Q: The target is a DUF1871 domain-containing protein, with this sequence: MKTEEILTRIINAWDPLALLAGGAPSNEYDIEIKVICKQVNAATNETQIAQIIYTTFREKTGIELNLLSCLKCAFIVVQEIKGNQQ

The starting minibinder is: SPSRLMDLDGEEPDEIFKEGFKALEKLSDEEIDKLLEEAVAYKEERGMIISEESIEIVREKARALKAGKPVDFKKMTKQELIILRNVSMNAINQ

The two are predicted to dock like this:
């Protein structure tokens, strides 16, 4: 499974802006996901991914996410990426 | 035309958003305040950082929509529009 597909599943499930819960279509976060995906690889650790998520949402939406929430998401992302390498 | 909700400039809300506005007309000010408090708590739980200033702006605009008054969506931040949308959609479920 490609990193973008992993990120899409995790970020949509997280729904950090509650947009999907509010009726937005499932591609609502795709711009942010693509920007995050370009910066994430097998060597990217949880702290780096959390910062990438925070910065991407701030730059693309103007909305500041709680960094601890971004870190929680980042741990799930790293675990899924590692699981797919096995 | 815009490809997603966050990129709307606010000139014309979509049909779902408009349906929520009609639902606000059926609510009291107290019910709107409760929906706003619930929407803010829900978003903060998911990680959104929301200022008191933005909460008050959304409250003002939701009450204006209830009263049938025009709202200039272009003057709201994206965060405020997202919160207002959630309040409006939750009103449908009342």
């Amino acid at each position: 499974m490609k990193t973008e597909e992993i990120l899409t599943r995790i970020i949509n499930a997280w729904d950090p802006l509650a947009l999907l819960a509010g009726g937005a279509p499932s591609n609502e976060y795709d711009i942010e996901i693509k920007v995050i995906c370009k910066q994430v690889n097998a060597a990217t650790n949880e702290t780096q991914i959390a910062q990438i998520i925070y910065t991407t949402f701030r730059e693309k939406t103007g909305i500041e996410l709680n960094l601890l929430s971004c870190l929680k998401c980042a741990f799930i992302v790293v675990q899924e990426i590692k699981g797919n390498q096995q | 035309s815009p490809s997603r909700l966050m990129d709307l400039d606010g000139e014309e809300p979509d049909e779902i958003f408009k349906e929520g506005f009609k639902a606000l007309e059926k609510l009291s000010d107290e019910e709107i305040d409760k929906l706003l408090e619930e929407a803010v708590a829900y978003k903060e739980e998911r990680g959104m950082i929301i200022s008191e200033e933005s909460i008050e702006i959304v409250r003002e605009k939701a009450r204006a929509l209830k009263a049938g008054k025009p709202v200039d969506f272009k003057k709201m931040t994206k965060q405020e529009l997202i919160i207002l949308r959630n309040v409006s959609m939750n009103a449908i479920n009342q």

A: Every structure and outcome here is a model's prediction, not a laboratory measurement.

Q: Binder loop residue M6 lies against the target's L17, L19 and T61, its backbone hydrogen-bonding to E28, while R85 in helix 4 has no consistent contact. Any predicted binding benefit from M6I with R85S?

A: None, the pair is a predicted liability, and the start remains the running best. The model cannot place this mutant reliably. Branched isoleucine may fit poorly where flexible methionine did, but R85S could also be responsible.

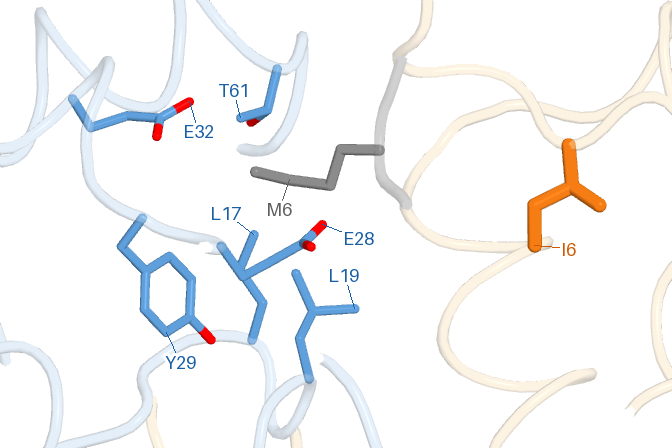
M6I laid onto the earlier pose, with the old side chain gray, the new one orange and target residues, including L17, L19 and T61, blue. Each close-up shows one of several predicted models, with close polar atoms joined by dashes; some don't hold up in repeat predictions, and the text doesn't count them.

Q: The binder's L5 backbone hydrogen-bonds to target E28, and M48, in another loop, touches target L17 and I63. Tell me whether L5Y with M48Q leaves predicted binding better or worse than the running best.

A: Better, so both are kept. Y5 spreads over the target's L19, G23, A24, P25 and E28 and hydrogen-bonds to the G22 backbone. Q48 retains methionine's contacts and adds hydrogen bonds to the target backbone at P16 and L17. Either the broad ring or the amide could explain the gain.

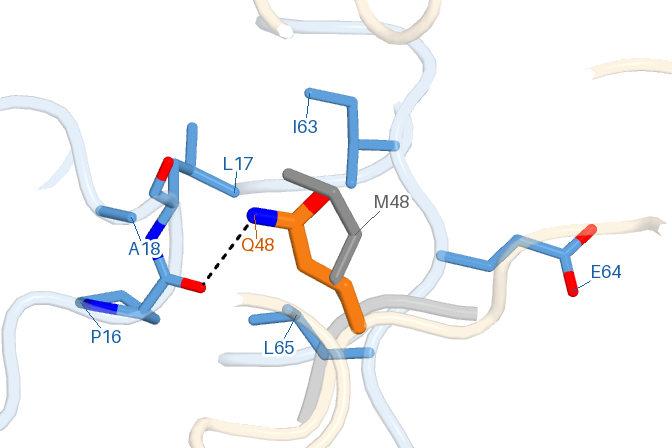
M48Q with target residues P16, L17 and I63.

Q: K78, in binder helix 4, rests against target T61. Is K78Y neutral for predicted binding?

A: Yes, about neutral, and it is not kept. The ring reaches the target's I63 as well as T61, but the binder's N-terminal loop loses some contacts, perhaps offsetting that.

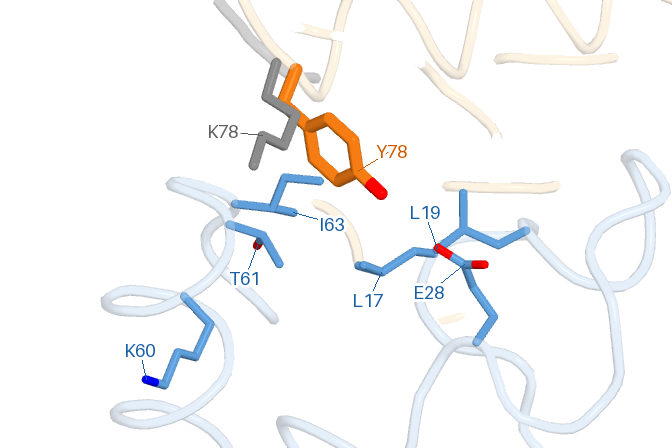
K78Y with target residues T61 and I63.

Q: Binder Q48 bonds to the target's P16 and L17 backbone. Its neighbor I49 lies along target E64, L65 and N66, pairing backbones with E64. Indicate whether Q48K with I49K raises, lowers or preserves predicted binding.

A: It lowers it sharply, with no dependable binding position found. Adjacent positive charges probably suit the greasy target surface around L17, I63 and L65 poorly.

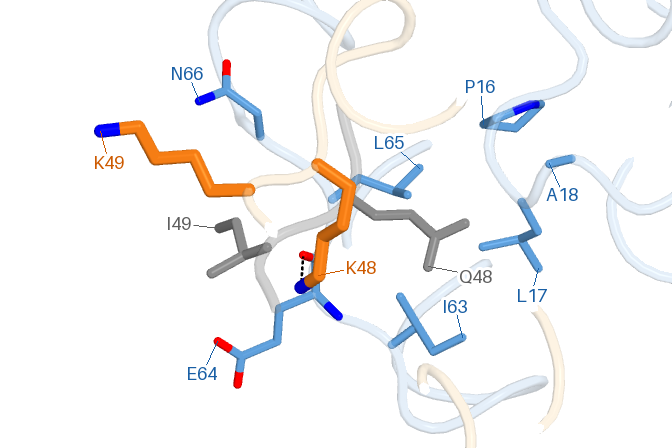
Q48K and I49K with target residues L17, I63, E64 and L65.

Q: K43, in binder helix 2, hydrogen-bonds to the target's L17 backbone. Any predicted benefit from K43I?

A: Yes, a large predicted benefit, making this the running best. I43 gives up that bond and sits against target A18, while binder Y42 gains a hydrogen bond to target D15 and binder R46 meets target W14. A compact nonpolar group may seat this helix better than a charged one.

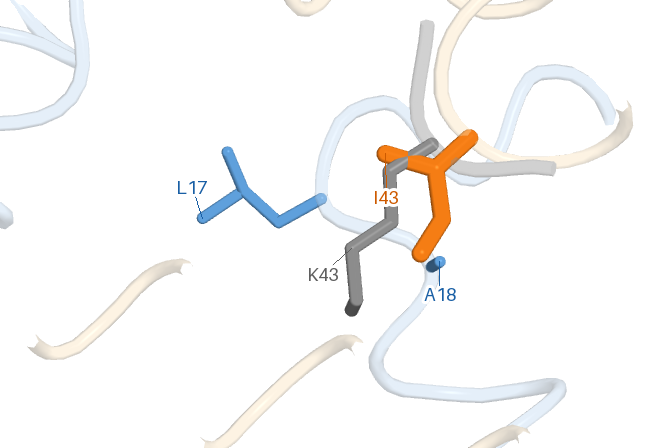
K43I with target residues L17 and A18.

Q: Binder R4 forms salt bridges with the target's E28 and E32, bonds to the E28 backbone and touches I31. Binder I43 meets target A18. Does R4K with I43L leave predicted binding better or worse?

A: Much worse. K4 only grazes the target's E28, although L43 touches both L17 and A18. Lysine keeps the charge but lacks arginine's broad hydrogen-bonding head, a plausible cause, though the leucine may contribute.

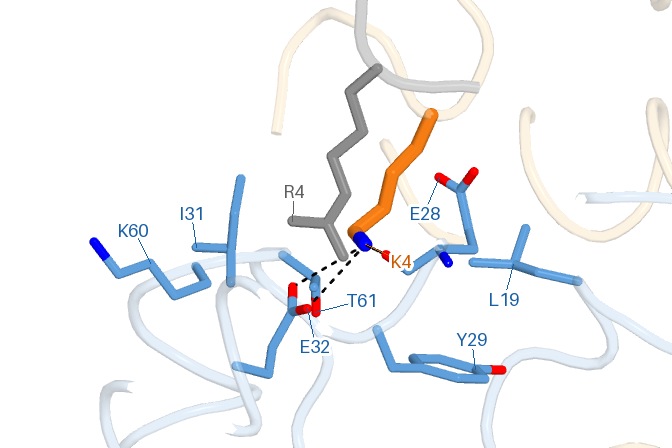
R4K with target residues E28, I31 and E32.

Q: Binder K78 now only brushes target T61. Is K78Q a neutral change in the model?

A: Yes, neutral, so lysine stays. Q78 settles against T61, and small gains and losses appear elsewhere. This position seems tolerant of different chemistry.

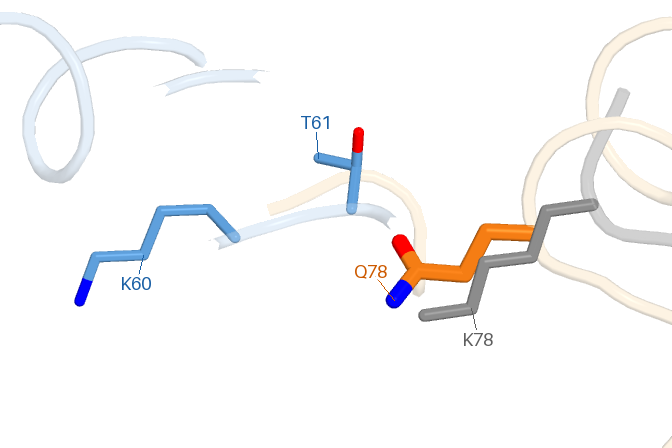
K78Q with target residues K60 and T61.

Q: Binder R46, in helix 2, hydrogen-bonds with target W14 and lies across W14, D15 and P16, while R4 bridges to the target's glutamates. Does R4Q with R46K raise, lower or preserve predicted binding?

A: It lowers it. Q4 has no lasting contact, and K46 keeps the W14 bonds but leaves D15. Weaker engagement of the target's acidic residues may be the cost, at either position.

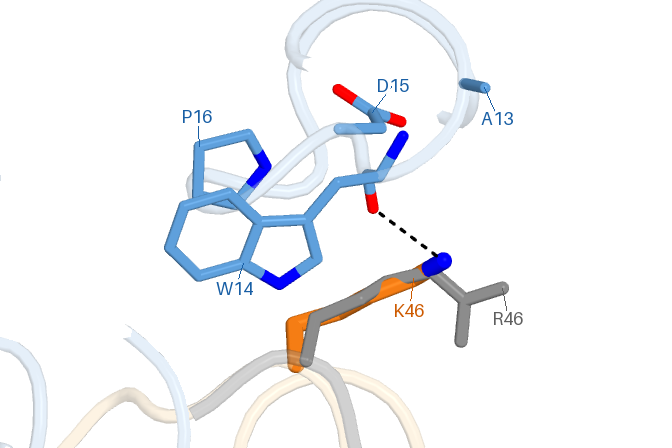
R46K with target residues W14, D15 and P16.

Q: M89, in binder helix 4, touches target G22. Any predicted benefit from M89L?

A: None, it is a major predicted liability in this design. L89 touches G22 too, so the contacts don't explain the drop.

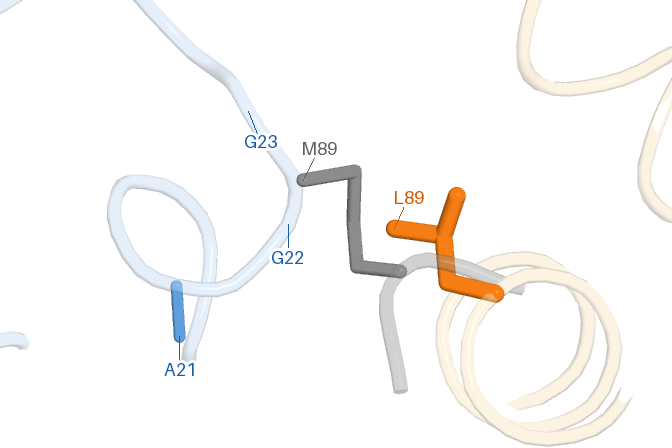
M89L with target residues A21, G22 and G23.

Q: Binder Y42 hydrogen-bonds to target D15 and covers A18 and A21, and binder R46 spans target W14 to P16. Is predicted binding better or worse with Y42Q and R46T?

A: Far worse, and the binder shifts position. Q42 retains only A21, while T46 keeps a backbone bond to W14 but otherwise meets P16 and A18. The smaller side chains both leave D15 and probably cover this patch too thinly.

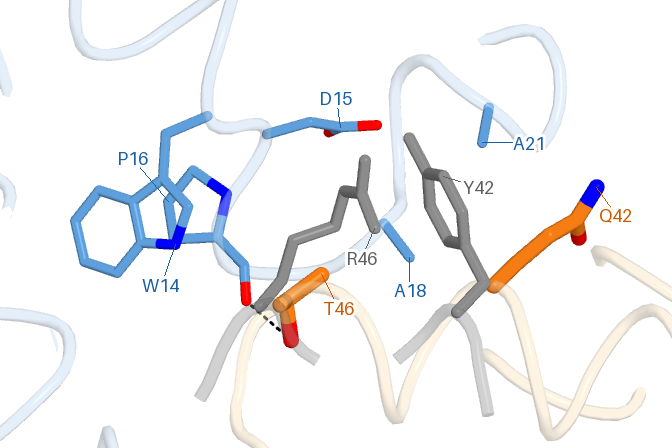
Y42Q and R46T with target residues W14, D15, P16, A18 and A21.

Q: The binder's loop residue G47 makes a backbone-to-backbone hydrogen bond with target N66. Is G47L predicted to be neutral?

A: No, it's strongly detrimental. L47 touches target L65, but the N66 bond goes, and neighboring R46 loses contacts with target W14 and D15. The loop likely needs glycine's small size or backbone freedom.

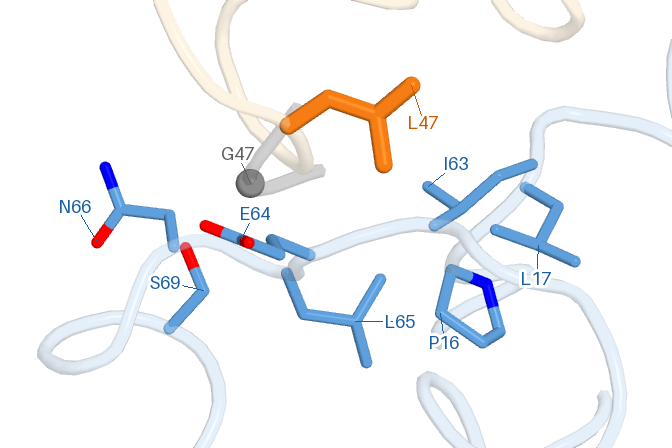
G47L with target residues L65 and N66.

Q: Binder I43 sits against target A18, and binder R85 just skims target G22. Indicate whether I43W with R85L raises, lowers or preserves predicted binding.

A: It lowers it greatly, and no reliable arrangement emerges. Tryptophan may be too bulky beside A18, but losing the arginine could matter as much.

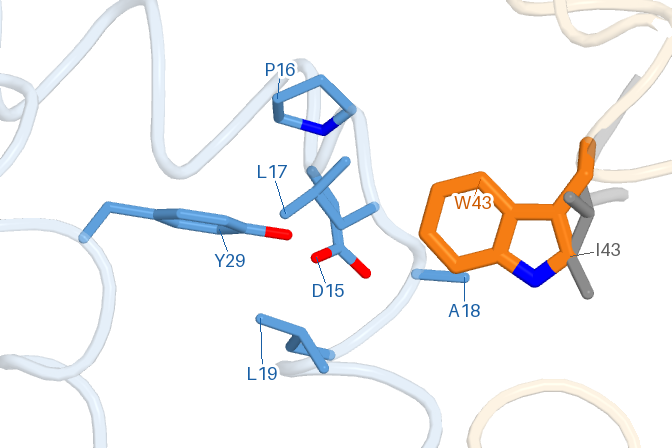
I43W laid onto the earlier pose, with target residues L17, A18 and L19.

Q: N86, in binder helix 4, hydrogen-bonds to the target's A18 backbone. Any predicted benefit from N86G?

A: Yes, a predicted benefit, and this becomes the running best. G86 makes no regular contact, while binder R4, M6 and K78 gain contacts with target E28, A24 and T61, respectively, and some others lapse. Removing the side chain may let the binder settle differently, though the contacts give no clear explanation.

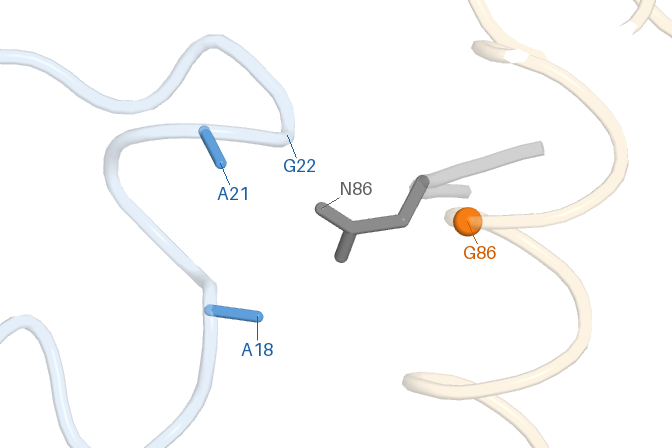
N86G with target residues A18, A21 and G22.

Q: Binder Y42 now covers target A18 and A21. Does Y42M leave predicted binding better or worse than the running best?

A: Neither; it looks about equal, and tyrosine stays. M42 touches only A18, but binder R46 gains a salt bridge with target D15, which may compensate. The ring appears dispensable here.

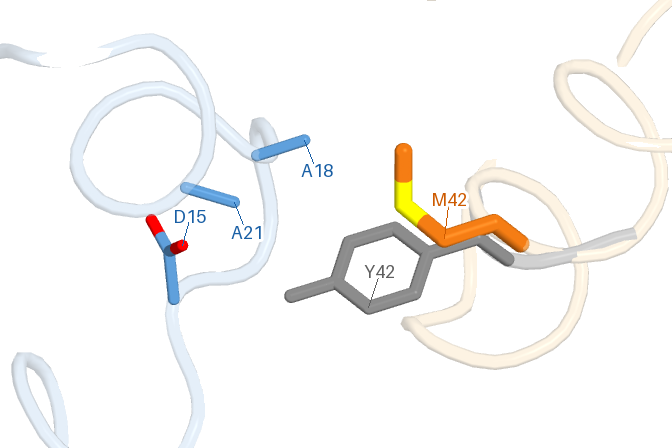
Y42M with target residues D15, A18 and A21.

Q: Binder R46 hydrogen-bonds with target W14 and lies against D15 and P16. Is R46W neutral for predicted binding?

A: No, it's severely detrimental, and the model finds no convincing fit. A rigid, uncharged ring probably cannot replace arginine's flexible reach to the W14 backbone beside acidic D15.

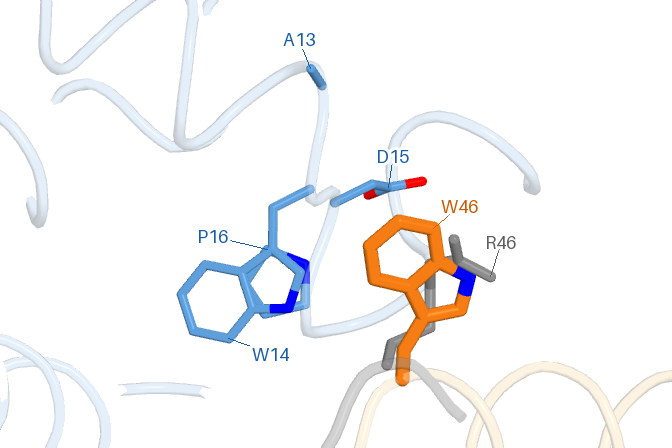
R46W with target residues W14, D15 and P16.

Q: Alongside R46 and its bonds to target W14, binder Q48 bonds to the target's P16 backbone and touches L17 and I63. Does R46Q with Q48I raise, lower or preserve predicted binding?

A: It lowers it steeply, leaving the binder's placement uncertain. The mutant loses both arginine's charge and the hydrogen-bonding amide at position 48, and either might be decisive.

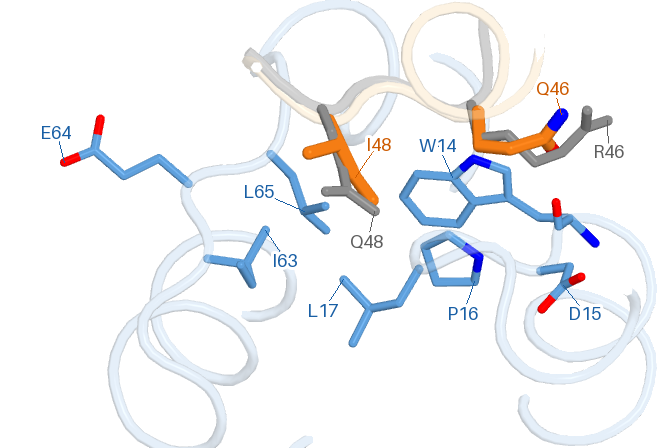
R46Q and Q48I with target residues W14, D15, P16, L17 and I63.

Q: Binder P2, in the N-terminal loop, grazes target I31. Binder R85 now lies against target G22 and bonds to its backbone. Any predicted benefit from P2V with R85Q?

A: None, they are a large predicted liability. V2 has no persistent contact, Q85 keeps only the hydrogen bond, and binder R4 and M6 lose nonpolar contacts. Proline may steady the loop, or arginine's length may matter at G22.

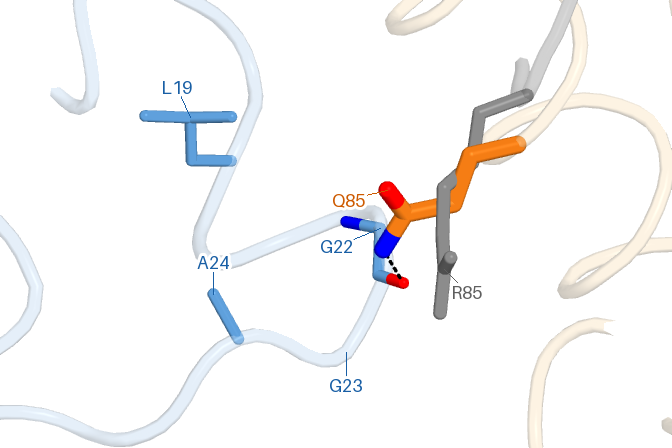
R85Q with target residues G22 and G23.

Q: Binder Q48 bonds to the target's P16 backbone, and I49 now lightly touches target E64, L65 and N66. Tell me whether Q48I with I49N leaves predicted binding better or worse.

A: Much worse. I48 still meets L17 and I63 but cannot make the side-chain hydrogen bond, and N49 only brushes N66. Binder Q79 and I82 also part from target I63 and L19. Reversing the loop's polar and nonpolar positions likely mismatches this surface.

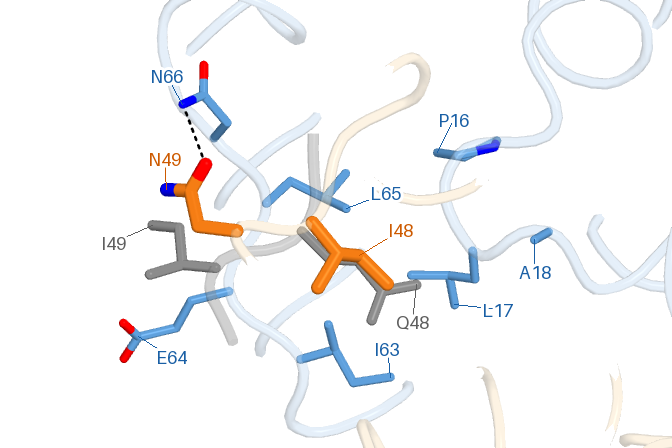
Q48I and I49N with target residues P16, L17, I63 and N66.

Q: Binder K78 touches target T61, and binder M89 touches target G22. Is K78Q with M89L predicted to be neutral?

A: No, it's beneficial, and both are kept. Q78 skims target T61 and I63, L89 stays on G22, and binder Q48 regains its bond to the target's L17 backbone. Separately, before N86G, K78Q was neutral and M89L very harmful in the predictions. The pairing or the nearby glycine may account for the reversal; the contacts don't settle it.

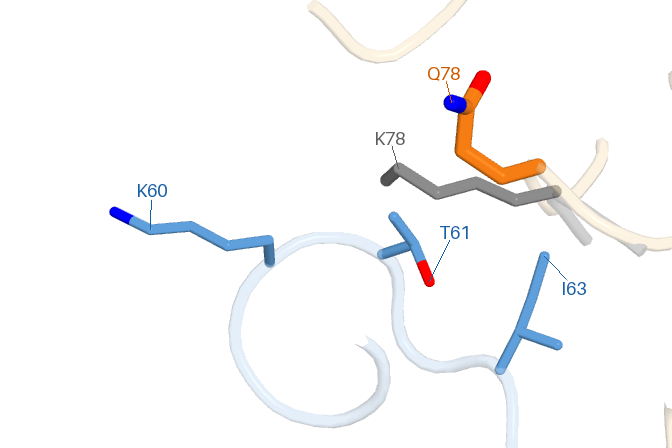
K78Q with target residues T61 and I63.

Q: Which design comes out best overall?

A: That mutant, carrying L5Y, K43I, M48Q, K78Q, N86G and M89L. It has a confidently modelled interface and is predicted to bind far better than the start: SPSRYMDLDGEEPDEIFKEGFKALEKLSDEEIDKLLEEAVAYIEERGQIISEESIEIVREKARALKAGKPVDFKKMTQQELIILRGVSLNAINQ

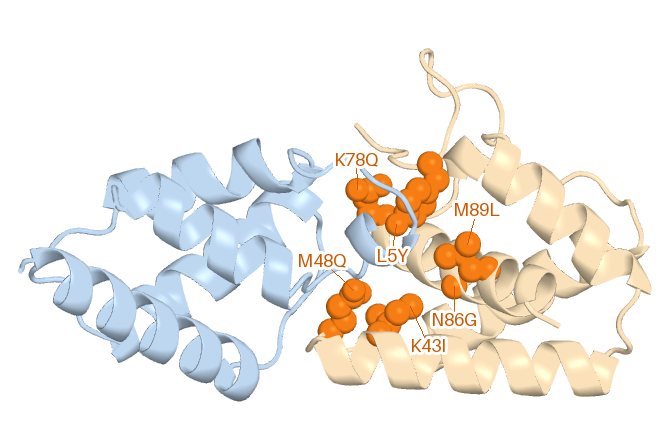
The final complex, with the target pale blue, the binder pale orange and side chains that differ from the start as orange spheres.

Q: What does this target want from a binder?

A: The predictions favor a close fit of binder positions 46 to 49 against the target's W14 to L17 and I63 to N66. That means arginine at 46, glycine at 47 for backbone bonding to N66, glutamine at 48 to reach backbone atoms beside nonpolar residues, and isoleucine at 49 along L65.

They also favor binder R4 facing the target's E28 and E32, Y5 over L19 and G22, and R85 at the G22 backbone. Binder Q79 and I82 cover target I63, L17 and L19. Near target A18, the model prefers isoleucine to lysine at 43 and glycine to asparagine at 86, and accepts tyrosine or methionine at 42. Position 78 is tolerant, while leucine at 89 depends on context.

The clearest things to avoid are bulky rings at 46 and a large side chain at 47. Lysines at 48 and 49, isoleucine at 48 and replacements for R4 or R85 also fare poorly in the predictions, though that evidence comes only from paired substitutions.